Designing an antibody Fv against Veg protein

The target is Veg protein from Tissierellia bacterium: MNTVKTLQDIRRTMEDLIGEQVQLRTDKGRKRIIIKEGIVTATYPSLFVVDVGEGSRERMVSFSYADIVTETVIVTLLHGEMPQ

The starting Fv, numbered sequentially along each chain, is: VH: DVQLQESGPSLVKPSQTLSLTCSVTGDSVTRGAWSWIRKFPGNRLEYMGYVRVSGKTYYNPSLKSRISITRDTSKNQYYLDLNSVTTEDTATYYCANRILYYWGQGTLVTVSA VL: DIVLTQSPATLSVTPGNSVSLSCRASQSVSTFLHWYQQKSHESPRLLIKFADTLMSGIPSRFSGSGSGTDFTLSINSVETEDFGMYFCQQMGSRNLTFGGGTKLEIK

The predicted pose of the binder on its target:
């Protein structure tokens, strides 16, 4: 057991990504993979919010921290290292 | 509804430290990331930096050796300290959240002898 | 740093006419560009996020377009309350930068 990420660890990571540009890779099932880019805008006790920059009014999407654990969504930082 | 309000001196002498306070209402200072921005005479805006939820900071490289952004969770406030000011630091200073959706009203700080 | 160049610096317009304001980035910011209005003695107000997404409460005469390096803010049928400064701001890097602004004034 080298590194075990808890939901609390993931929440703390996402809290420090507020304002960072991220890629979201989402597996919708049935081989449907959706890739979007956006800014992490808010975090809450059980979920985080990304504002995806696609040309319609208020494109805010949310995911649970469990979605990261299960790899239902994969979040990749687009610019540089994780905030120090 | 999140509200931000700057406070501090309007006049600072050269070589001193400019210290400002942002009071946050409608949310906890520990639940968000919070920024300082300034507008110079002539309407140039400069992003100064921000403090993360963890308390870690990011500073504009142009200010890196002079700037400090801190928080006091018990007062629900965050702060700007800018060391060794010159007349070129005369500006209107704004607090805002990290993504710049909510802004304070701004406070003019003049640096002069 | 990503440099944003706004043009024109000053735009004089008679109310009722339409205008377009330009913002050009020194490198691609994708759609991560925002537009702010700032009237005298007020803080900036976010009008449009992500190049084209109108913020709630902003009149529909405002619109935005563009991606990459070239962006436009349009005001259809300018009203007297629209005069003031307009800034673009990029969020394609950790160090946020602003354009130099366009002053919209009455002709």
């Amino acid at each position: 057991m080298n590194t075990v990420k808890t939901l609390q660890d993931i929440r703390r990571t996402m809290e420090d990504l507020i304002g960072e540009q991220v890629q979201l890779r989402t597996d919708k099932g049935r081989k449907r993979i959706i890739i979007k880019e956006g800014i992490v805008t808010a975090t809450y006790p059980s979920l985080f919010v990304v504002d995806v920059g696609e040309g319609s009014r208020e494109r805010m999407v949310s995911f649970s921290y469990a979605d990261i654990v299960t790899e239902t969504v994969i979040v990749t930082l687009l610019h540089g290292e994780m905030p120090q | 509804d999140v509200q931000l309000q700057e406070s501090g001196p309007s006049l600072v002498k050269p070589s001193q430290t400019l210290s400002l306070t942002c009071s946050v209402t409608g949310d906890s200072v520990t639940r968000g990331a919070w920024s300082w921005i300034r507008k110079f005479p002539g309407n140039r805006l400069e992003y100064m930096g921000y403090v993360r939820v963890s308390g870690k900071t990011y500073y504009n490289p142009s200010l890196k050796s002079r700037i400090s952004i801190t928080r006091d969770t018990s007062k629900n406030q965050y702060y700007l300290d800018l060391n060794s000011v010159t007349t070129e630091d005369t500006a209107t200073y704004y607090c805002a959240n990290r993504i710049l959706y909510y802004w304070g009203q701004g406070t003019l700080v003049t640096v002069s002898a | 740093d990503i440099v944003l160049t706004q043009s024109p610096a000053t735009l004089s317009v008679t109310p009722g006419n339409s205008v377009s304001l330009s913002c050009r980035a020194s490198q691609s910011v994708s759609t991560f560009l925002h537009w702010y209005q700032q009237k005298s003695h007020e803080s900036p107000r976010l009008l449009i996020k992500f190049a084209d997404t109108l913020m709630s409460g902003i009149p529909s005469r405002f619109s935005g377009s563009g991606s990459g390096t070239d962006f436009t803010l349009s005001i259809n049928s300018v009203e007297t309350e629209d005069f003031g400064m307009y800034f673009c701001q990029q969020m394609g890097s950790r160090n946020l930068t602003f354009g130099g602004g366009t002053k919209l004034e009455i002709k």

All structures and binding effects here are computed predictions, with no experimental measurements behind them.

We begin with VH K56T and VH R98Y. K56 rests against target Q84, while R98, in CDR-H3, lies on target G19 and hydrogen-bonds to its backbone. Here the pair sharply lowers predicted binding, so the starting design remains the parent sequence. The variant has no reliable pose to inspect. Tyrosine may be a poor substitute for a flexible, positive arginine near the acidic target E20, but either mutation could be responsible.

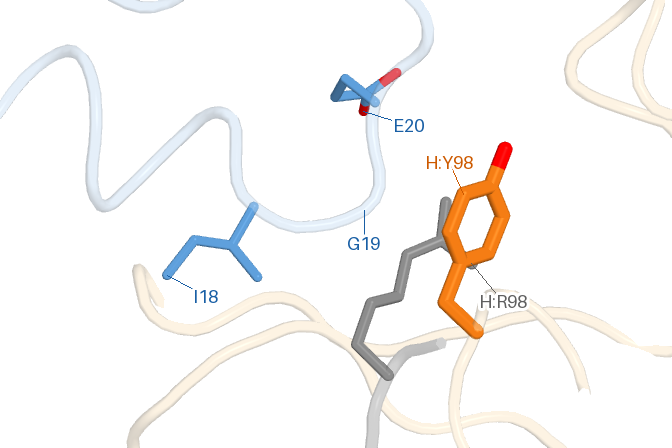
VH R98Y is shown with target I18, G19 and E20, with the old side chain gray, the new one orange and target residues blue. These views use one predicted model apiece and draw its polar contacts as dashes; a bond that most other predictions lack is treated as absent in the text.

Next come VL M55W, S56K and M91Y. M55 makes no lasting contact, S56 grazes target E58, and M91 sits against target G19 and I39. These mutations severely compromise predicted affinity and are dropped. The model cannot place the variant with confidence. Crowding at VL 91 is plausible, since a rigid ring replaces a pliable side chain in the contact area.

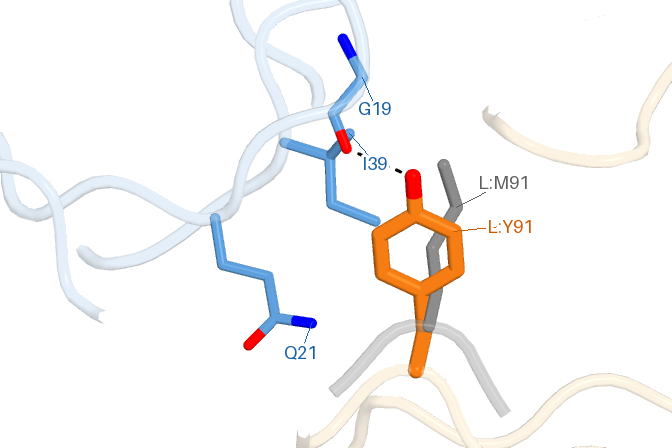
VL M91Y is shown with target G19, Q21 and I39.

VH R52W replaces a CDR-H2 arginine that leans on target D16 and P83. The way I see it, this is a large loss for predicted binding, and we keep the parent sequence. Yet W52 touches target D16, E20 and P83 and hydrogen-bonds to the backbone of D16 and I18, while VH R98 gains a salt bridge to target E20. Those contacts do not explain the loss, though this acidic patch may prefer a positive charge.

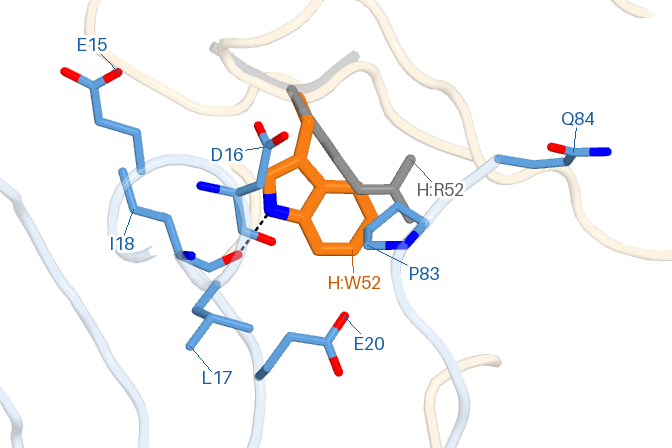
VH R52W is shown with target E15, D16, I18, E20 and P83.

VL R94Q changes a CDR-L3 arginine that forms a salt bridge with target E20 and a hydrogen bond to the target E81 backbone. The variant's predicted affinity rises above that of the parent sequence, which it replaces. Q94 only brushes target H79 and G80, but VH R52 and R98 now both pair with target E20, and R52 takes over the bond to E81. Removing a competing arginine probably lets the VH arginines settle into better positions.

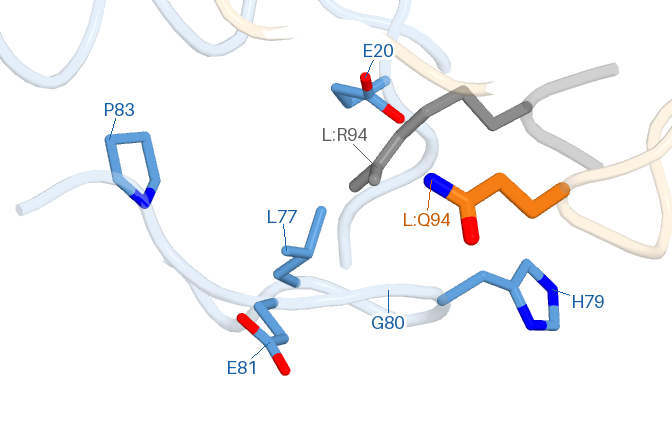
VL R94Q is shown with target E20, H79, G80 and E81.

Now we combine VH R52K with VL F32W and D52S. R52 has salt bridges to target D16 and E20 and the bond to the E81 backbone, F32 covers target E37, G38 and I39, and D52 skims target R59. Here the combination lowers predicted binding and is set aside. W32 extends to target Q21 and L78 and hydrogen-bonds to E37, while S52 grazes target G55 and S56. However, K52 retains only E20 as a polar partner, and VL G92 and S93 lose backbone hydrogen bonds to target H79 and Q21. Those losses may outweigh the gains.

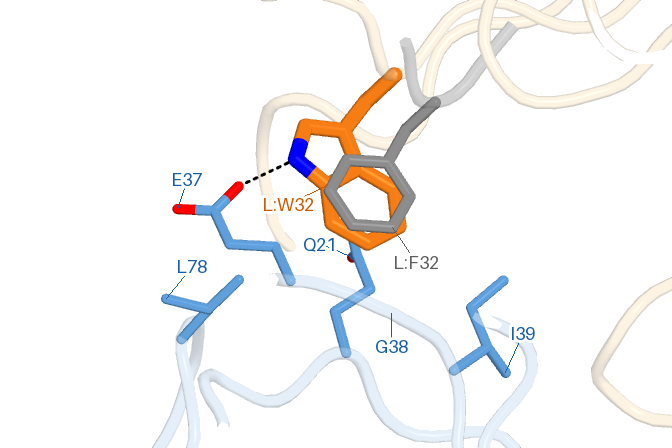
VL F32W is shown with target Q21, E37, G38, I39 and L78.

The next step tries VH Y50N with VL T31N and D52W. Y50 touches and hydrogen-bonds to target E20, T31 bonds to the target G53 backbone, and D52 barely reaches target R59. The mutations badly compromise predicted affinity and are discarded. No trustworthy pose emerges. Asparagine may be too short to reach E20, or tryptophan too bulky beside the target loop that follows G53.

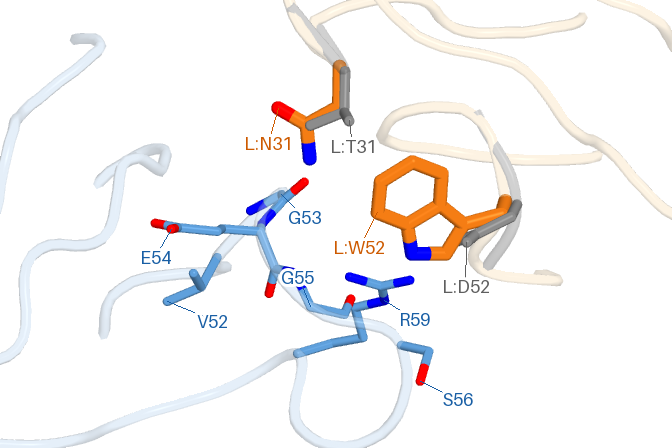
VL T31N and D52W, laid onto the parent sequence's pose, are shown with target G53, E54, G55, S56 and R59.

VL F32W returns, this time with VH G32N and I99Q. G32 has no steady contact, I99 lies against target G19, and F32 covers target E37 through I39. I read this set as a gain for predicted binding, and it becomes the parent sequence. W32 again adds target Q21, L78 and the hydrogen bond to E37. Q99 rests on target I39, N32 brushes target I18, and VH Y101 settles against target I39 and D51. Fuller coverage around I39 probably helps, but tryptophan also appeared in a losing set, so it cannot take the credit alone.

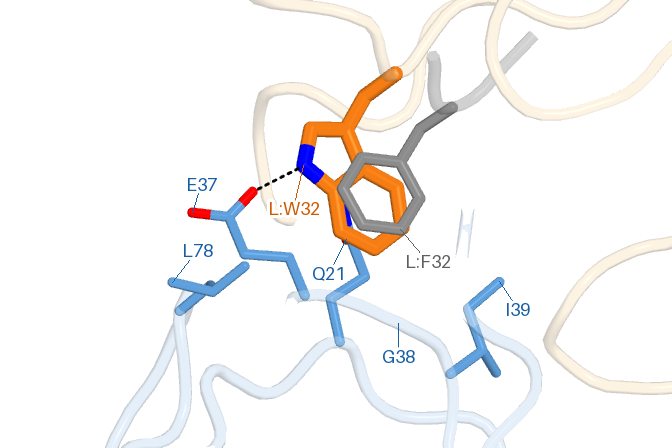
VL F32W is shown with target Q21, E37, G38, I39 and L78.

VH R98P and Y101R both alter CDR-H3. R98 contacts target G19 and pairs with E20, while Y101 lies against target I39 and D51 and hydrogen-bonds to D51. The variant's predicted affinity sinks below that of the parent sequence, so we leave it. P98 still touches G19, and R101 finds a salt bridge with target E58. That new pairing apparently cannot repay the lost arginine and tyrosine contacts, and proline may also constrain the loop.

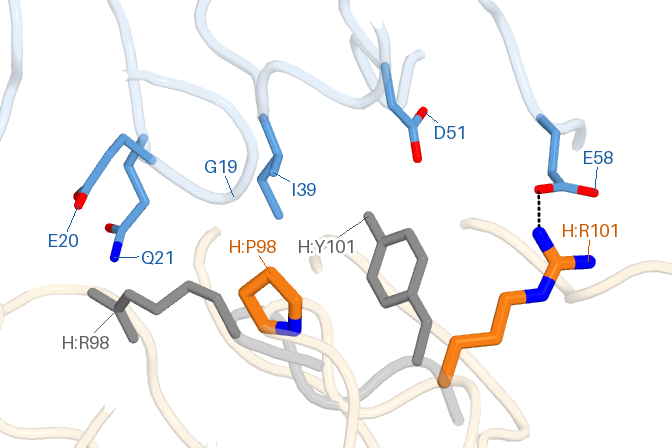
VH Y101R and R98P are shown with target G19, E20, I39, D51 and E58.

We turn to VH R52D and VL G92R. R52 pairs with target D16 and E20 and bonds to the D16 backbone, while the G92 backbone hydrogen-bonds to target H79. Here the mutations greatly lower predicted binding and are not kept. The pose is too uncertain to read. Aspartate would be expected to repel both acidic partners, although a long arginine in place of glycine could also disturb CDR-L3.

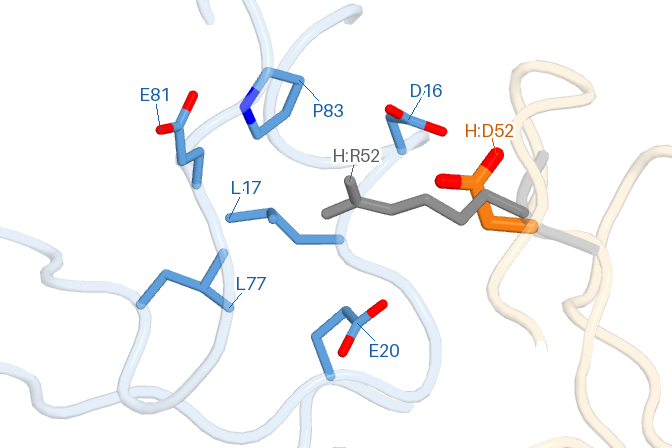
VH R52D, laid onto the parent sequence's pose, is shown with target D16, E20 and E81.

VL G92R is now joined by VH R52Y and VL K49Y. G92 and R52 have the contacts just described, and K49, a framework residue, forms a salt bridge with target D51. This trio heavily compromises predicted affinity, leaving the parent sequence unchanged. Again there is no dependable pose. Both tyrosines remove positive charges facing target acids, a likely cost, but G92R remains a suspect too.

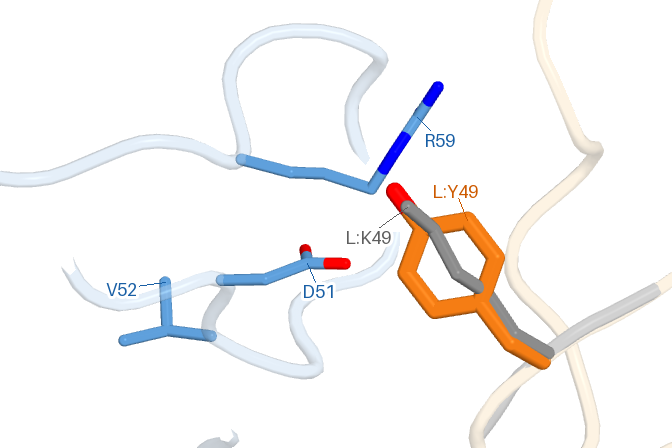
VL K49Y, laid onto the parent sequence's pose, is shown with target D51, V52 and R59.

Consider VH R98A with VL W32Y and F50V. R98 engages target G19 and E20, W32 spans target Q21, E37 through I39 and L78, and F50 lies across target I39 and D51 through G53. To my eye, this is a large loss for predicted binding, and we discard it. The model settles on no convincing pose. Every substitution shrinks a contacting side chain, so the variant probably gives up surface coverage along with a salt bridge.

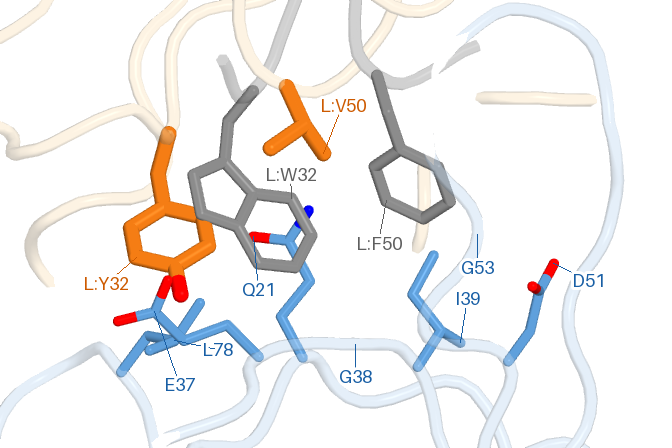
VL W32Y and F50V are shown with target Q21, E37, I39, D51, G53 and L78.

VH R52K is now tested alone, replacing the arginine that pairs with target D16 and E20. The variant's predicted affinity stays about level with the parent sequence, which we retain. K52 still touches D16 and pairs with E20, though its polar bonds to D16 disappear. Given the poor showing of tryptophan, positive charge seems to matter more here than arginine's exact bonds. It also suggests that lysine alone does not explain the earlier loss with VL F32W and D52S, although the parent sequence has since changed.

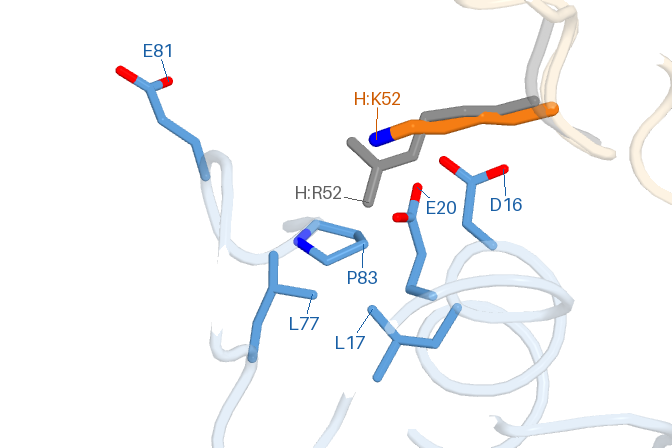
VH R52K is shown with target D16, E20 and E81.

VH V53L lengthens a side chain nestled against target E15 and I18. Here the mutation lowers predicted binding, so valine stays. L53 keeps E15 and adds a backbone hydrogen bond to target D16, but leaves I18. VH S54 also loses its packing on target D16, and VH Y101 its packing on target I39 and D51. The larger residue may shift how VH sits on the target.

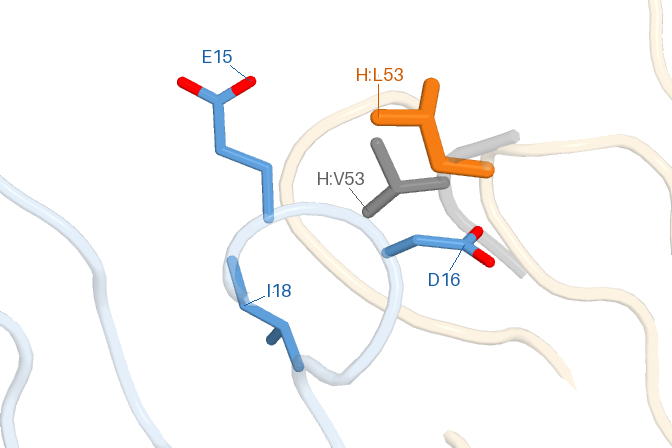
VH V53L is shown with target E15, D16 and I18.

Next are VH R31Y and VL K49R. R31 only grazes target I18 and T43, while K49 pairs with target D51. The mutations largely spare predicted affinity, but offer no clear advantage and are not adopted. Y31 remains peripheral, and R49 preserves the salt bridge, suggesting that either positive side chain can serve D51.

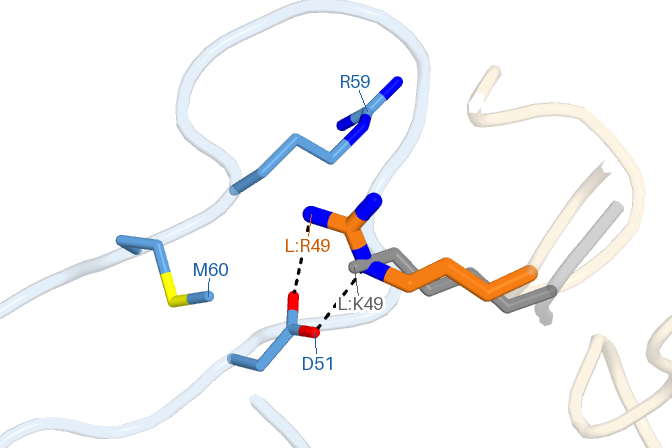
VL K49R is shown with target D51, R59 and M60.

VL D52N and G92S change an aspartate that skims target G55 and the glycine whose backbone bonds to target H79. As I see it, the pair is a gain for predicted binding, and both are carried forward. N52 only brushes target G55 and S56, and S92 gives up H79 to graze target Q21. The new hydrogen bonds lie elsewhere: VH R98 reaches target Q21 and the G19 backbone, and the VL S93 backbone bonds to Q21. Similar Q21 bonds appeared in the previous step without benefit, so removing a negative charge near the acidic target loop may also contribute.

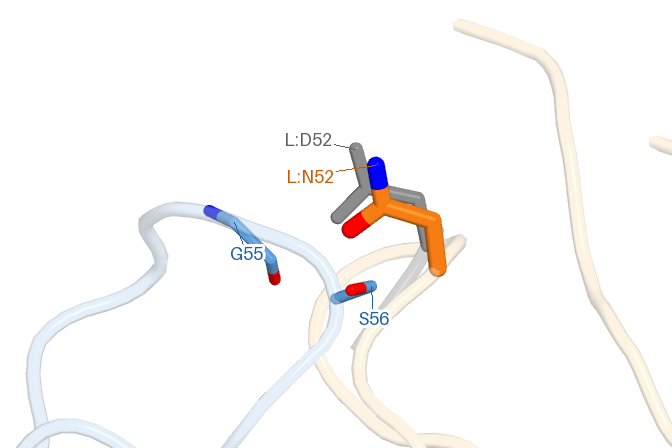
VL D52N is shown with target G55 and S56.

This is the best design overall, predicted to bind far better than the start and with a confidently modelled interface. It carries VH G32N and I99Q with VL F32W, D52N, G92S and R94Q: VH: DVQLQESGPSLVKPSQTLSLTCSVTGDSVTRNAWSWIRKFPGNRLEYMGYVRVSGKTYYNPSLKSRISITRDTSKNQYYLDLNSVTTEDTATYYCANRQLYYWGQGTLVTVSA VL: DIVLTQSPATLSVTPGNSVSLSCRASQSVSTWLHWYQQKSHESPRLLIKFANTLMSGIPSRFSGSGSGTDFTLSINSVETEDFGMYFCQQMSSQNLTFGGGTKLEIK

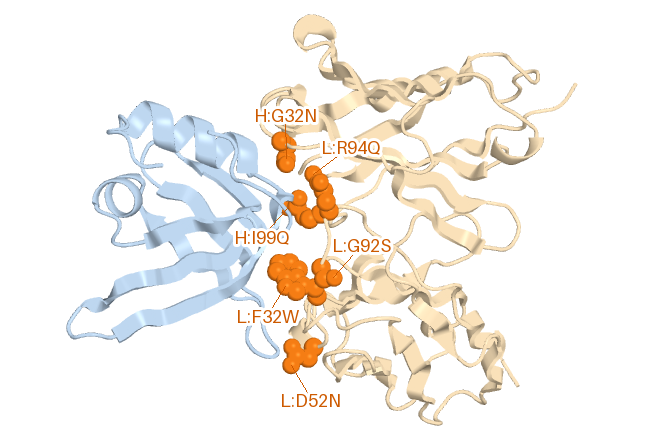
The final complex is shown with the target pale blue, the binder pale orange and the side chains that differ from the start as orange spheres.

The predictions favor positive side chains placed to meet this target's acids: arginine or lysine at VH 52 near target D16 and E20, arginine at VH 98 for E20, and lysine or arginine at VL 49 for target D51. Neutral glutamine is preferred to another arginine at VL 94. VH Y50, S54 and Y101 add hydrogen bonds to target E20, D16 and D51, respectively.

Around target I39, the favored design uses broad rings at VL W32 and F50, flanked by VL M91 and VH Q99, with small polar residues at VL 92 and 93 beside target Q21. The predictions argue most directly against tryptophan at VH 52 and against enlarging VH V53. From combined mutations, they also caution against an acid at VH 52, removing the charge at VH 98 or VL 49, shrinking the contacting aromatics, and adding bulk at VL 52, 91 or 92.